# Editing a minibinder against a SnoaL-like polyketide cyclase

The target is a SnoaL-like polyketide cyclase from Pseudomonadota, or possibly one domain of it: MNEFVHVQIKSAAAAALLLFSSTQAYAQTALTVEEGRAIVAPIYDALSEPSSKNVDKLLEQATTKDFQSCSTNTDCVGRDAVAARFKEIGTTIPDLHWSIQDIWVSGRYVFVRGQAIGTPVRTFLGLTPTGKSFDTMSLDVYAIREGKIEQSYHIENWTAALRQLEHK

The starting binder has 69 residues: SKKYSIDEFMEIAEKEIGLVGVKLTPEDEKELRDFAEKEYGPNATNLDEEDLMEFLKYLRIMYIRKQQQ

Predicted structure:
């Protein structure tokens, strides 16, 4: 009598644990905002005073080996090209500071509204440096795989930045 | 004093526009080259820094125009 009840209770608990584990595994695939921020933060660190950073190391830490960064529906480049761009813009704009203003997550996607501030010290798209600074906005979408950025989509309002540099 | 060809201007334009995350399309490259050939002659090889600044100003105007379309 008591042995039957004990076996039945153990069997039911084991079945419930297995079913509960399956549902928890599905629930644990979604990113939190805190996780999303930690994953994408090295991109903004690399974009802030890039000449004082190890840009290659920051991008290697943040991105998958097959990482693609797309500026249009068809213009996509890999990690090395992104690193080269960050280094080049860092020589033109040594005080560049790029910060996360807002961040949202949905599933494996991280959405960032960024702010970029800088003072060019070299010619920037044909504008001679005057000591004027720009303050502009960026929008980025990051697809995350296994805790790293697999894909980014990005738009920056460089038109606003250029107008600010021309008018002041 | 550095002297440039139109091909060197095109290389510099690609690098400059790359700073703002843009890759020139074949149509963009043709527009820039057509401008340079009209302004400097089709086989110019002795262009100077002042010419480069004028060419980069055209690149900037072209970029802003395309963002507004």
């Amino acid at each position: 009598m008591n042995e039957f009840v004990h076996v039945q209770i153990k069997s039911a608990a084991a079945a419930a644990l297995l079913l509960f584990s399956s549902t928890q595994a599905y629930a644990q695939t979604a990113l939190t905002v805190e996780e999303g921020r930690a994953i994408v933060a090295p991109i903004y660190d690399a974009l802030s005073e890039p000449s004082s950073k190890n840009v290659d190391k920051l991008l290697e830490q943040a991105t998958t080996k097959d990482f693609q960064s797309c500026s249009t529906n068809t213009d996509c480049v890999g990690r090395d090209a992104v690193a080269a761009r960050f280094k080049e813009i860092g020589t033109t704009i040594p005080d560049l500071h790029w910060s996360i203003q807002d961040i949202w997550v949905s599933g494996r996607y991280v959405f960032v509204r960024g702010q970029a501030i800088g003072t060019p010290v070299r010619t920037f798209l044909g504008l001679t440096p005057t000591g004027k600074s720009f303050d502009t906005m960026s929008l980025d979408v990051y697809a995350i795989r296994e805790g790293k950025i697999e894909q980014s989509y990005h738009i920056e309002n460089w038109t606003a930045a250029l107008r600010q540099l021309e008018h002041k | 004093s550095k002297k440039y060809s139109i091909d060197e201007f095109m290389e510099i334009a690609e690098k400059e526009i790359g700073l703002v995350g843009v890759k020139l399309t074949p149509e963009d490259e043709k527009e820039l080259r057509d401008f340079a050939e009209k302004e400097y002659g089709p086989n110019a090889t002795n262009l100077d820094e002042e010419d480069l600044m004028e060419f980069l100003k055209y690149l900037r105007i072209m970029y802003i125009r395309k963002q507004q379309q």

The target site includes a loop from T123 to T128, a helical surface bearing W158, T159, L162, R163 and E166, and another bearing R85, E88, I89 and T92. The binder faces it with helices 1 and 3. All structures and binding effects described here are computed, not measured.

Each step makes one edit to the working design, the best so far, and is judged against it.

## Step 1: R to Y at position 60

Can tyrosine replace this arginine in helix 3?

Prediction: The variant is a far poorer predicted binder. The binder's R60 hydrogen-bonds to the target backbone at L125 and G126, packs against L125, L127 and L162, and forms a salt bridge with E166. With tyrosine, no reliable complex emerges. A neutral, rigid ring probably cannot bridge loop and helix as arginine does. The working design keeps R60.

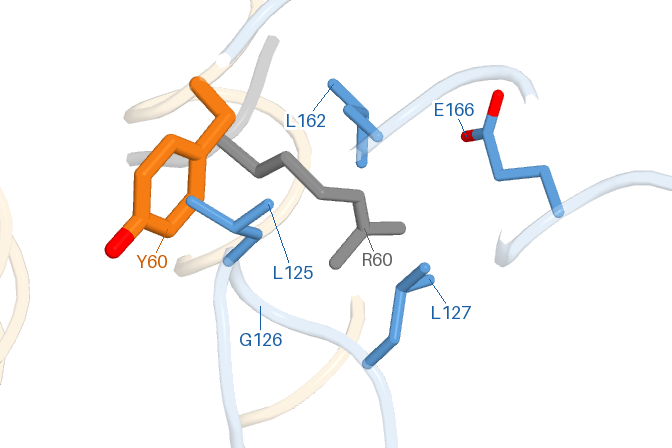
R to Y at position 60 near target L125, G126, L127, L162 and E166, with the old side chain gray, the new one orange and target residues blue. The close-ups each come from a single predicted structure, whose polar contacts are dashed; the description keeps to bonds found in a majority of the models.

## Step 2: Q to M at position 68

What does methionine do at the end of helix 3?

Prediction: The predicted effect is negative. The binder's Q68 only grazes target R163, and methionine makes no lasting contact. So faint a contact hardly explains the loss. Q68 stays.

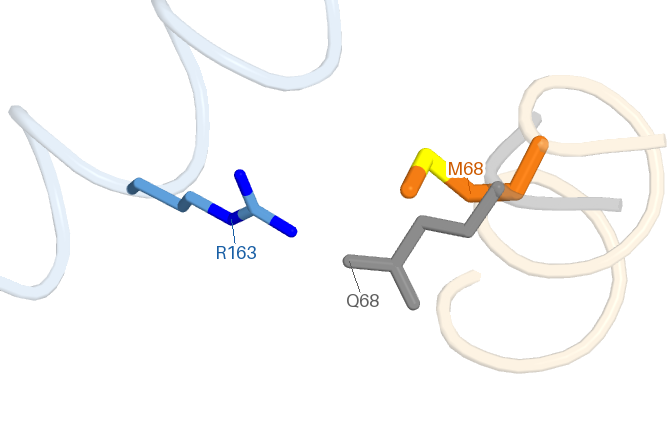
Q to M at position 68, with target R163.

## Step 3: E to P at position 16

How does proline fare in helix 1?

Prediction: The binder is much less likely to bind, by the model. Its E16 rests against target L125 and hydrogen-bonds to that residue's backbone, whereas the proline variant has no dependable pose. Proline lacks a polar side chain and tends to distort helices, and either could contribute. The edit is dropped.

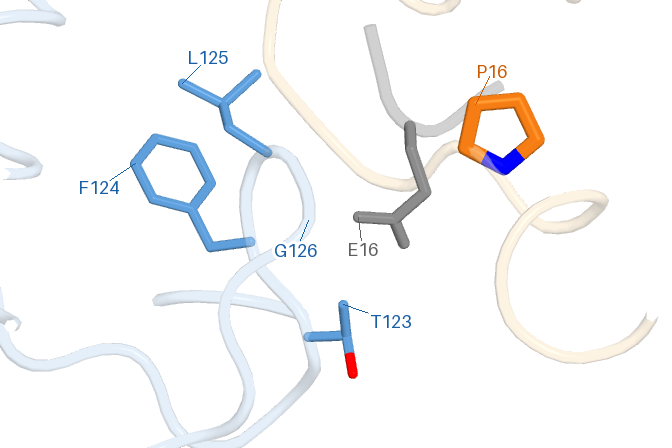
E to P at position 16, beside target T123 to G126.

## Step 4: L to E at position 19

What follows from putting a charge at this helix 1 position?

Prediction: Predicted affinity falls sharply. The binder's L19 packs against target E88, I89 and F124. Glutamate gains a hydrogen bond to T92, but loses I89 and F124 and brings its negative charge close to E88. Contacts also shift elsewhere, with binder L56 and I64 leaving target G126 and T159. Repulsion and lost hydrophobic packing probably outweigh the new bond, and L19 is retained.

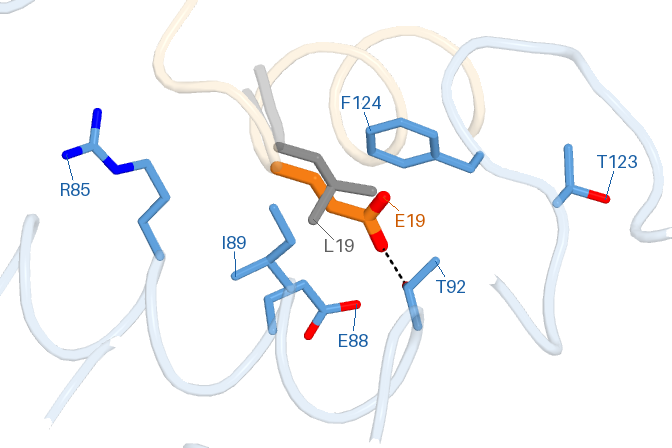
L to E at position 19, with target E88, I89, T92 and F124.

## Step 5: M to Q at position 53

Can a polar residue of similar length stand in for this helix 3 methionine?

Prediction: The edit is computed to be unfavorable. The binder's M53 lies against target T123 and G126, while glutamine merely brushes G126 and T128. Flexible, nonpolar methionine seems to settle onto the loop better than an amide does, so it remains.

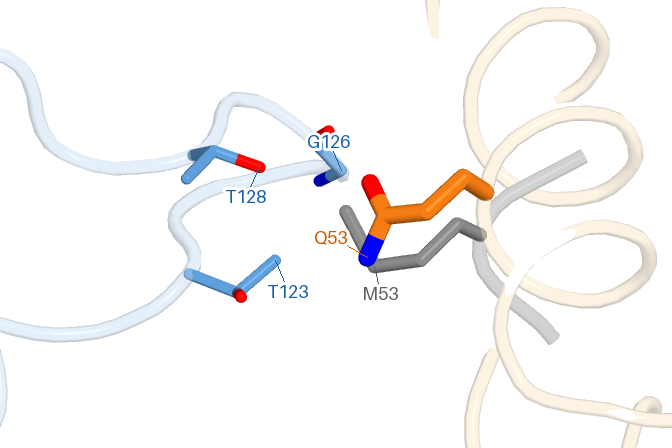
M to Q at position 53, near target T123, G126 and T128.

## Step 6: D to T at position 48

Does removing a charge from this binder loop matter?

Prediction: Predicted affinity is essentially unchanged. Neither aspartate nor threonine keeps in touch with the target, which fits the lack of effect. The working design keeps D48.

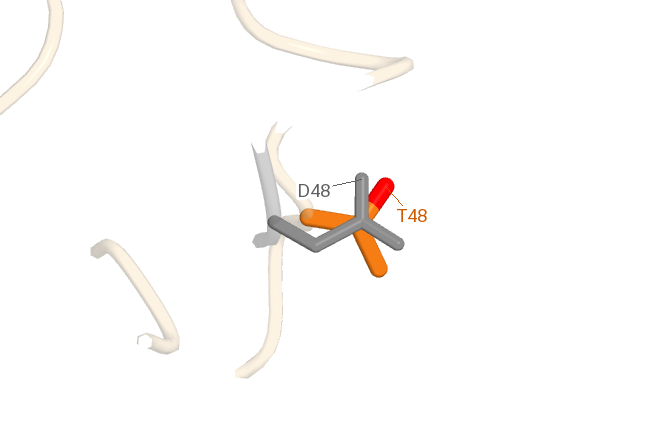
D to T at position 48, with no target residue close enough to draw.

## Step 7: G to N at position 21

What does adding a side chain just after helix 1 do?

Prediction: The predicted effect is neutral. The backbone of binder G21 hydrogen-bonds to target S71. Asparagine preserves that bond, adds others to R85 and E156, and packs against R85 and H154. The new bonds may only repay the cost of taking water from these polar groups. G21 stays.

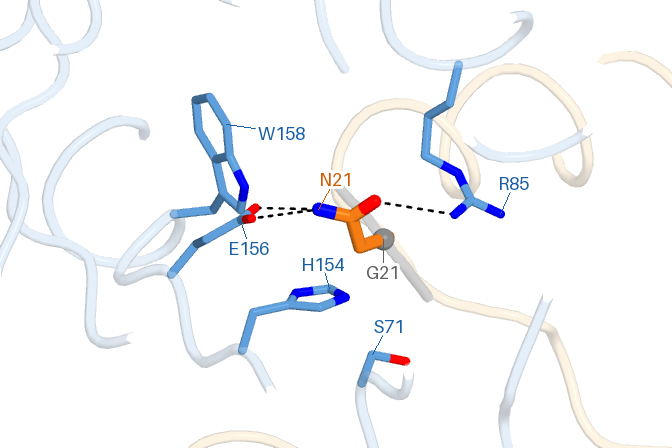
G to N at position 21, with target S71, R85, H154 and E156.

## Step 8: V to I at position 20

How does one more carbon at this helix 1 position affect the design?

Prediction: The variant is a better predicted binder. Valine and isoleucine both pack against target F124, L125 and W158. Isoleucine probably fills this hydrophobic patch more fully while keeping valine's branch near the backbone. The gain comes even though binder R60 loses its hydrogen bond to target G126. I20 enters the working design.

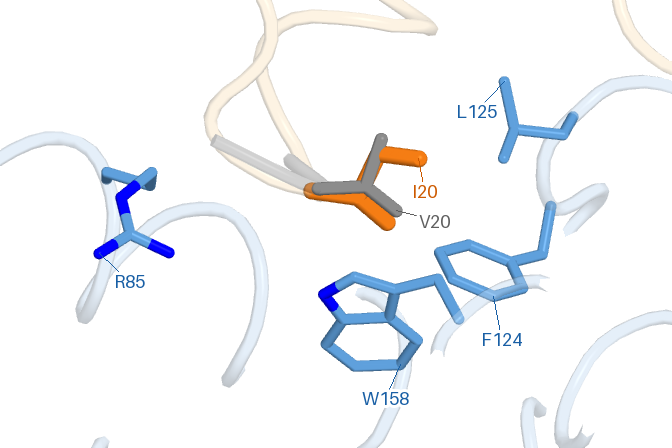
V to I at position 20, against target F124, L125 and W158.

## Step 9: I to F at position 64

What does an aromatic ring do here in helix 3?

Prediction: The binder is about as likely to bind as before, by the model. Its I64 packs against target T159, and phenylalanine also reaches L162, R163 and E166. Meanwhile binder R60 trades packing on target L162 for L125, so the ring may partly take over surface that was already covered. I64 is kept.

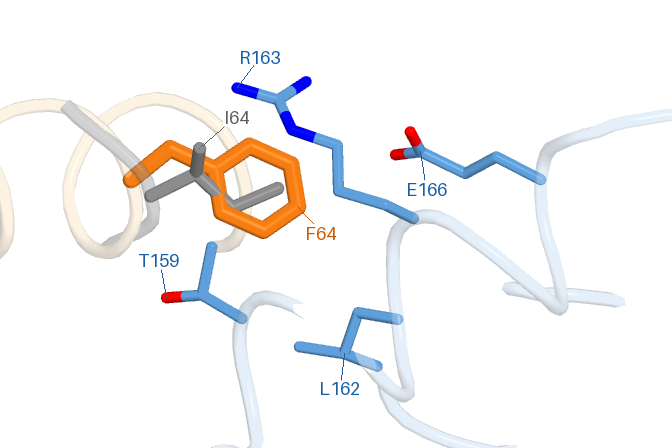
I to F at position 64, with target T159, L162, R163 and E166.

## Step 10: T to N at position 45

Does exchanging polar residues in this binder loop matter?

Prediction: Predicted affinity holds about level. Neither side chain has a persistent contact with the target, so there is no interaction to gain or lose. T45 stays.

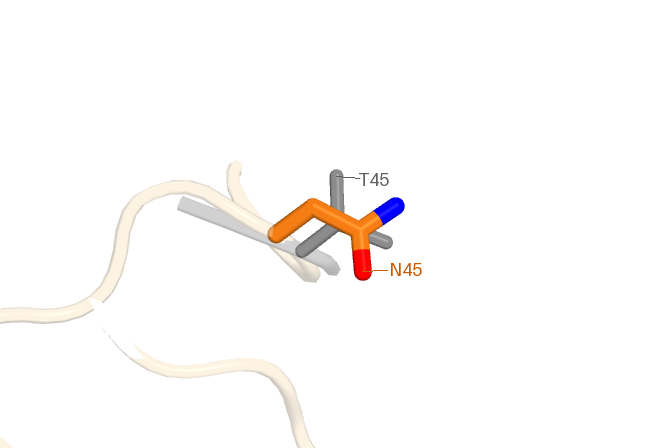
T to N at position 45, with no target residue within drawing range.

## Step 11: E to P at position 16

How does proline fare now that the binder carries I20?

Prediction: The predicted effect is again strongly negative. Binder E16 still packs and hydrogen-bonds at target L125, and proline again leaves the placement uncertain. Isoleucine a helical turn away does not appear to compensate, and the edit is discarded.

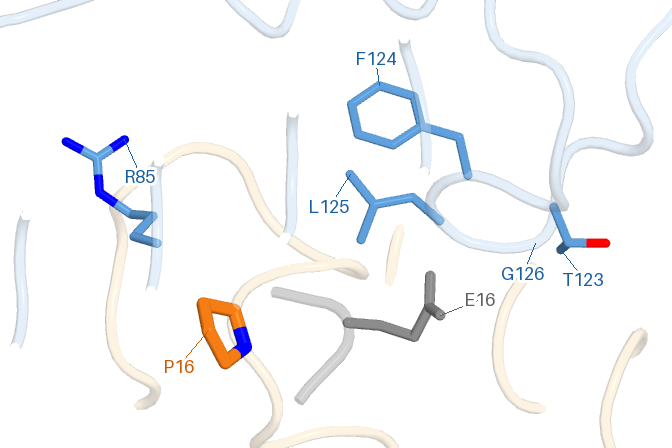
E to P at position 16, laid onto the earlier design's pose near target T123 to G126.

## Step 12: Q to Y at position 68

What does tyrosine do near the binder's C terminus?

Prediction: It makes a poorer predicted binder. Glutamine's light touch on target R163 gives way to a similarly light one on T159, and binder R60 shifts its packing from target L162 to L125. That shift came without penalty in step 9, so the contacts leave the loss unexplained. Q68 remains.

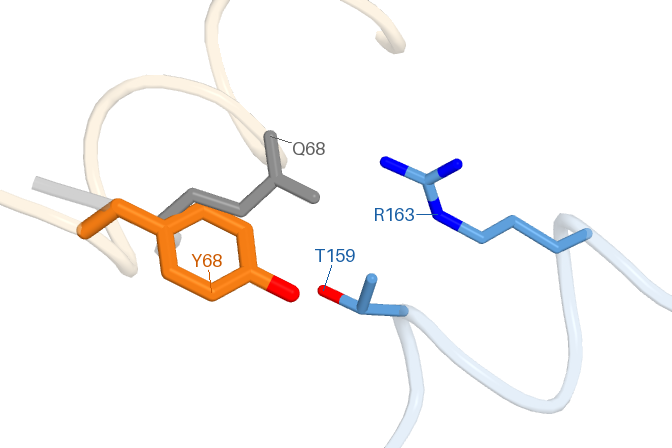
Q to Y at position 68, near target T159 and R163.

## Step 13: G to N at position 18

What happens when this helix 1 glycine gains an amide side chain?

Prediction: The edit is computed to be neutral. Glycine and asparagine both just skim target R85, leaving the interface much as it was. G18 is kept.

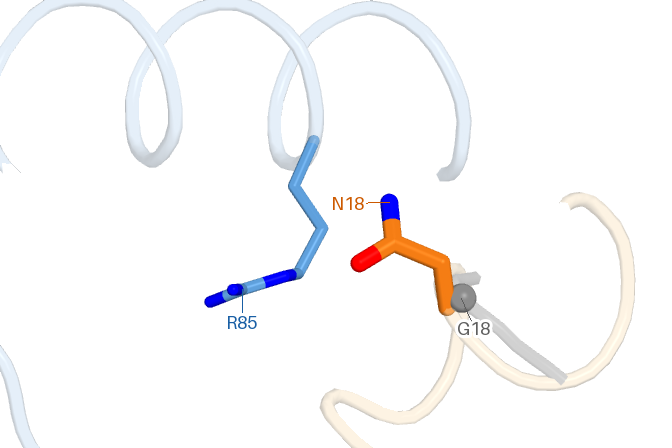
G to N at position 18, with target R85.

## Step 14: K to R at position 15

Does the kind of positive side chain matter here in helix 1?

Prediction: Predicted affinity hardly moves. Binder K15 forms a salt bridge with target E88 in the starting design but only grazes it in the working design, and arginine holds no contact. The pairing seems to contribute little by now. K15 stays.

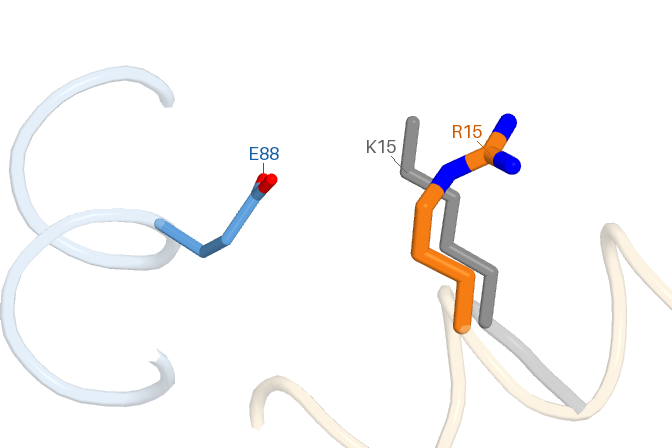
K to R at position 15, with target E88.

## Step 15: G to E at position 18

How does an acidic residue fare at this helix 1 position?

Prediction: The variant is neither a better nor a poorer predicted binder. Where glycine scarcely meets target R85, glutamate forms a salt bridge with it and a hydrogen bond from its own backbone. Binder L19 also picks up packing on target I89. Competition from water may limit what such a charge pair is worth. The working design keeps G18.

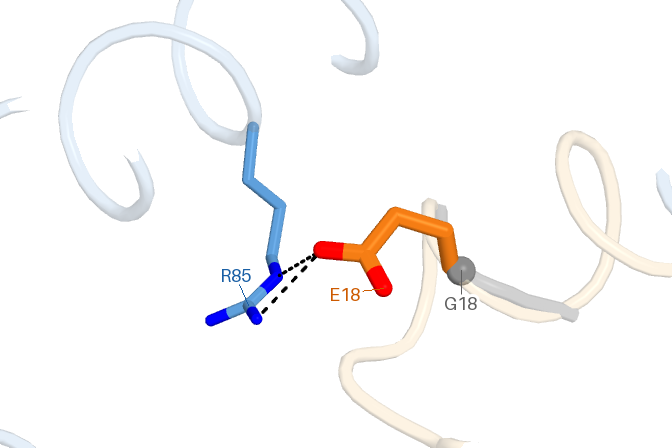
G to E at position 18, beside target R85.

## Step 16: E to V at position 16

Can a small hydrophobic residue serve here?

Prediction: Predicted affinity falls steeply. Binder E16 bonds to the backbone of target L125, which valine's side chain cannot do, and the variant finds no reliable pose. Together with the proline results, this suggests a need for a long, polar, helix-friendly residue. Valine is not adopted.

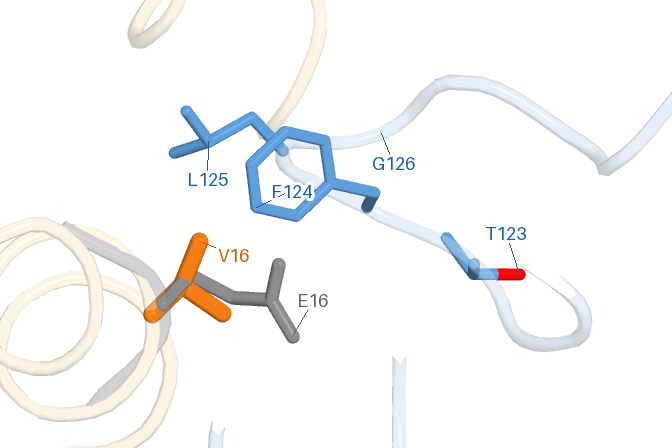
E to V at position 16, laid onto the earlier design's pose near target T123 to G126.

## Step 17: R to Y at position 60

What does tyrosine do here in the presence of I20?

Prediction: The edit is computed to be highly unfavorable, as in step 1. Binder R60 still bonds to the backbone of target L125, packs against L127 and L162, and pairs with E166. With tyrosine the complex cannot be placed with confidence, probably because that network is lost. R60 stays.

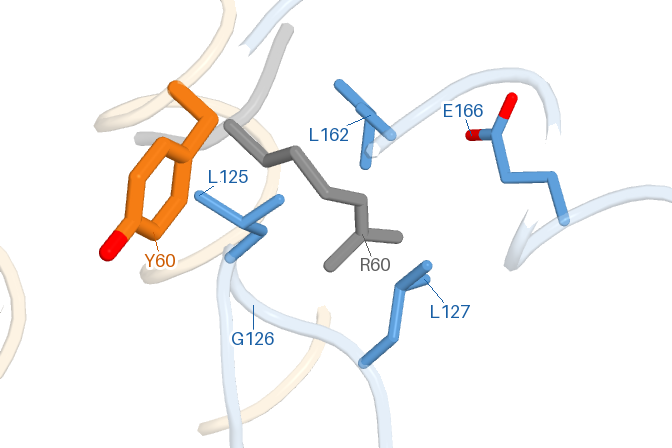
R to Y at position 60, with target L125, G126, L127, L162 and E166.

## Step 18: E to Q at position 16

What follows from turning this acid into an amide?

Prediction: Predicted affinity rises. Glutamate engages target L125 alone, while glutamine packs against both T123 and L125 and hydrogen-bonds to the backbone of each. An amide can donate as well as accept hydrogen bonds, which likely suits a loop presenting both carbonyl and NH groups. Binder L19 also gains packing on target T92, and binder R60 recovers its bond to target G126. Q16 joins I20 in the working design.

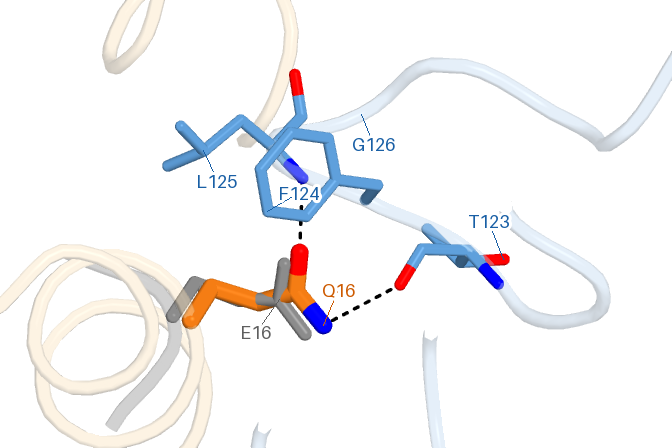
E to Q at position 16, beside target T123 to G126.

## Step 19: I to M at position 20

How does an unbranched hydrophobic side chain fare here?

Prediction: The binder becomes far less likely to bind, by the model. Its I20 packs against target F124, L125 and W158, but methionine misses F124, and binder Q16 stops packing on target T123. Valine and isoleucine both reach F124, so a compact, branched shape seems to matter beyond hydrophobicity alone. I20 is retained.

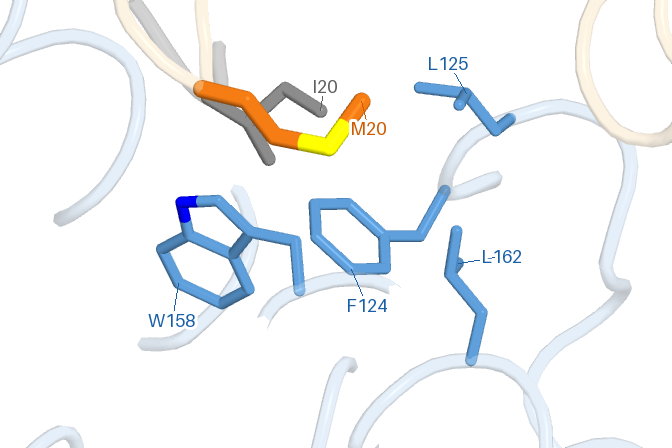
I to M at position 20, with target F124, L125, W158 and L162.

## The resulting design

The best design carries V to I at position 20 and E to Q at position 16. It is a far better predicted binder than the start, with a confidently modelled interface.

Its sequence is: SKKYSIDEFMEIAEKQIGLIGVKLTPEDEKELRDFAEKEYGPNATNLDEEDLMEFLKYLRIMYIRKQQQ

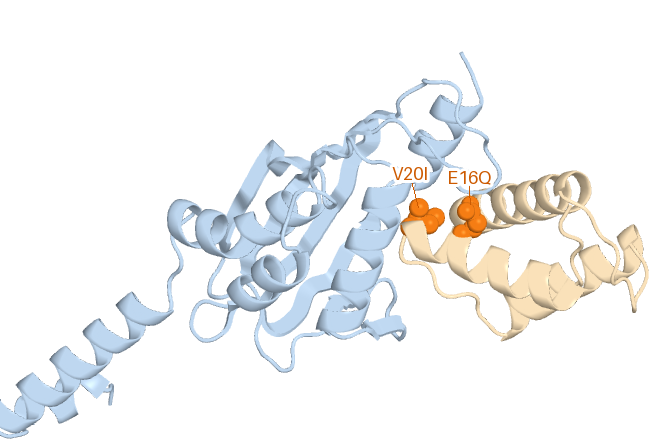
The whole final complex, with the target pale blue, the binder pale orange and the side chains that differ from the start as orange spheres.

## What this target wants from a binder

The predictions favor holding the backbone of the target's T123 to G126 loop with long hydrogen-bonding side chains. Glutamine does best at binder position 16. Arginine at position 60 bonds to the same loop and also pairs with target E166.

Around these, they favor hydrophobic packing: isoleucine at position 20 against target F124, L125 and W158, leucine at 19 against F124, E88 and T92, and methionine at 53 against T123 and G126. Binder I17, L56, L59 and Y63 add modelled contacts, though none is tested by an edit.

The predictions argue against proline or valine at 16, glutamate at 19, methionine at 20, glutamine at 53 and tyrosine at 60. They also prefer glutamine to methionine or tyrosine at 68, for unclear reasons. The edits tried at 15, 18, 21, 45, 48 and 64 leave predicted affinity about the same, even when they add contacts. What the predictions reward is a closer fit to the target loop and the hydrophobic patch beside it.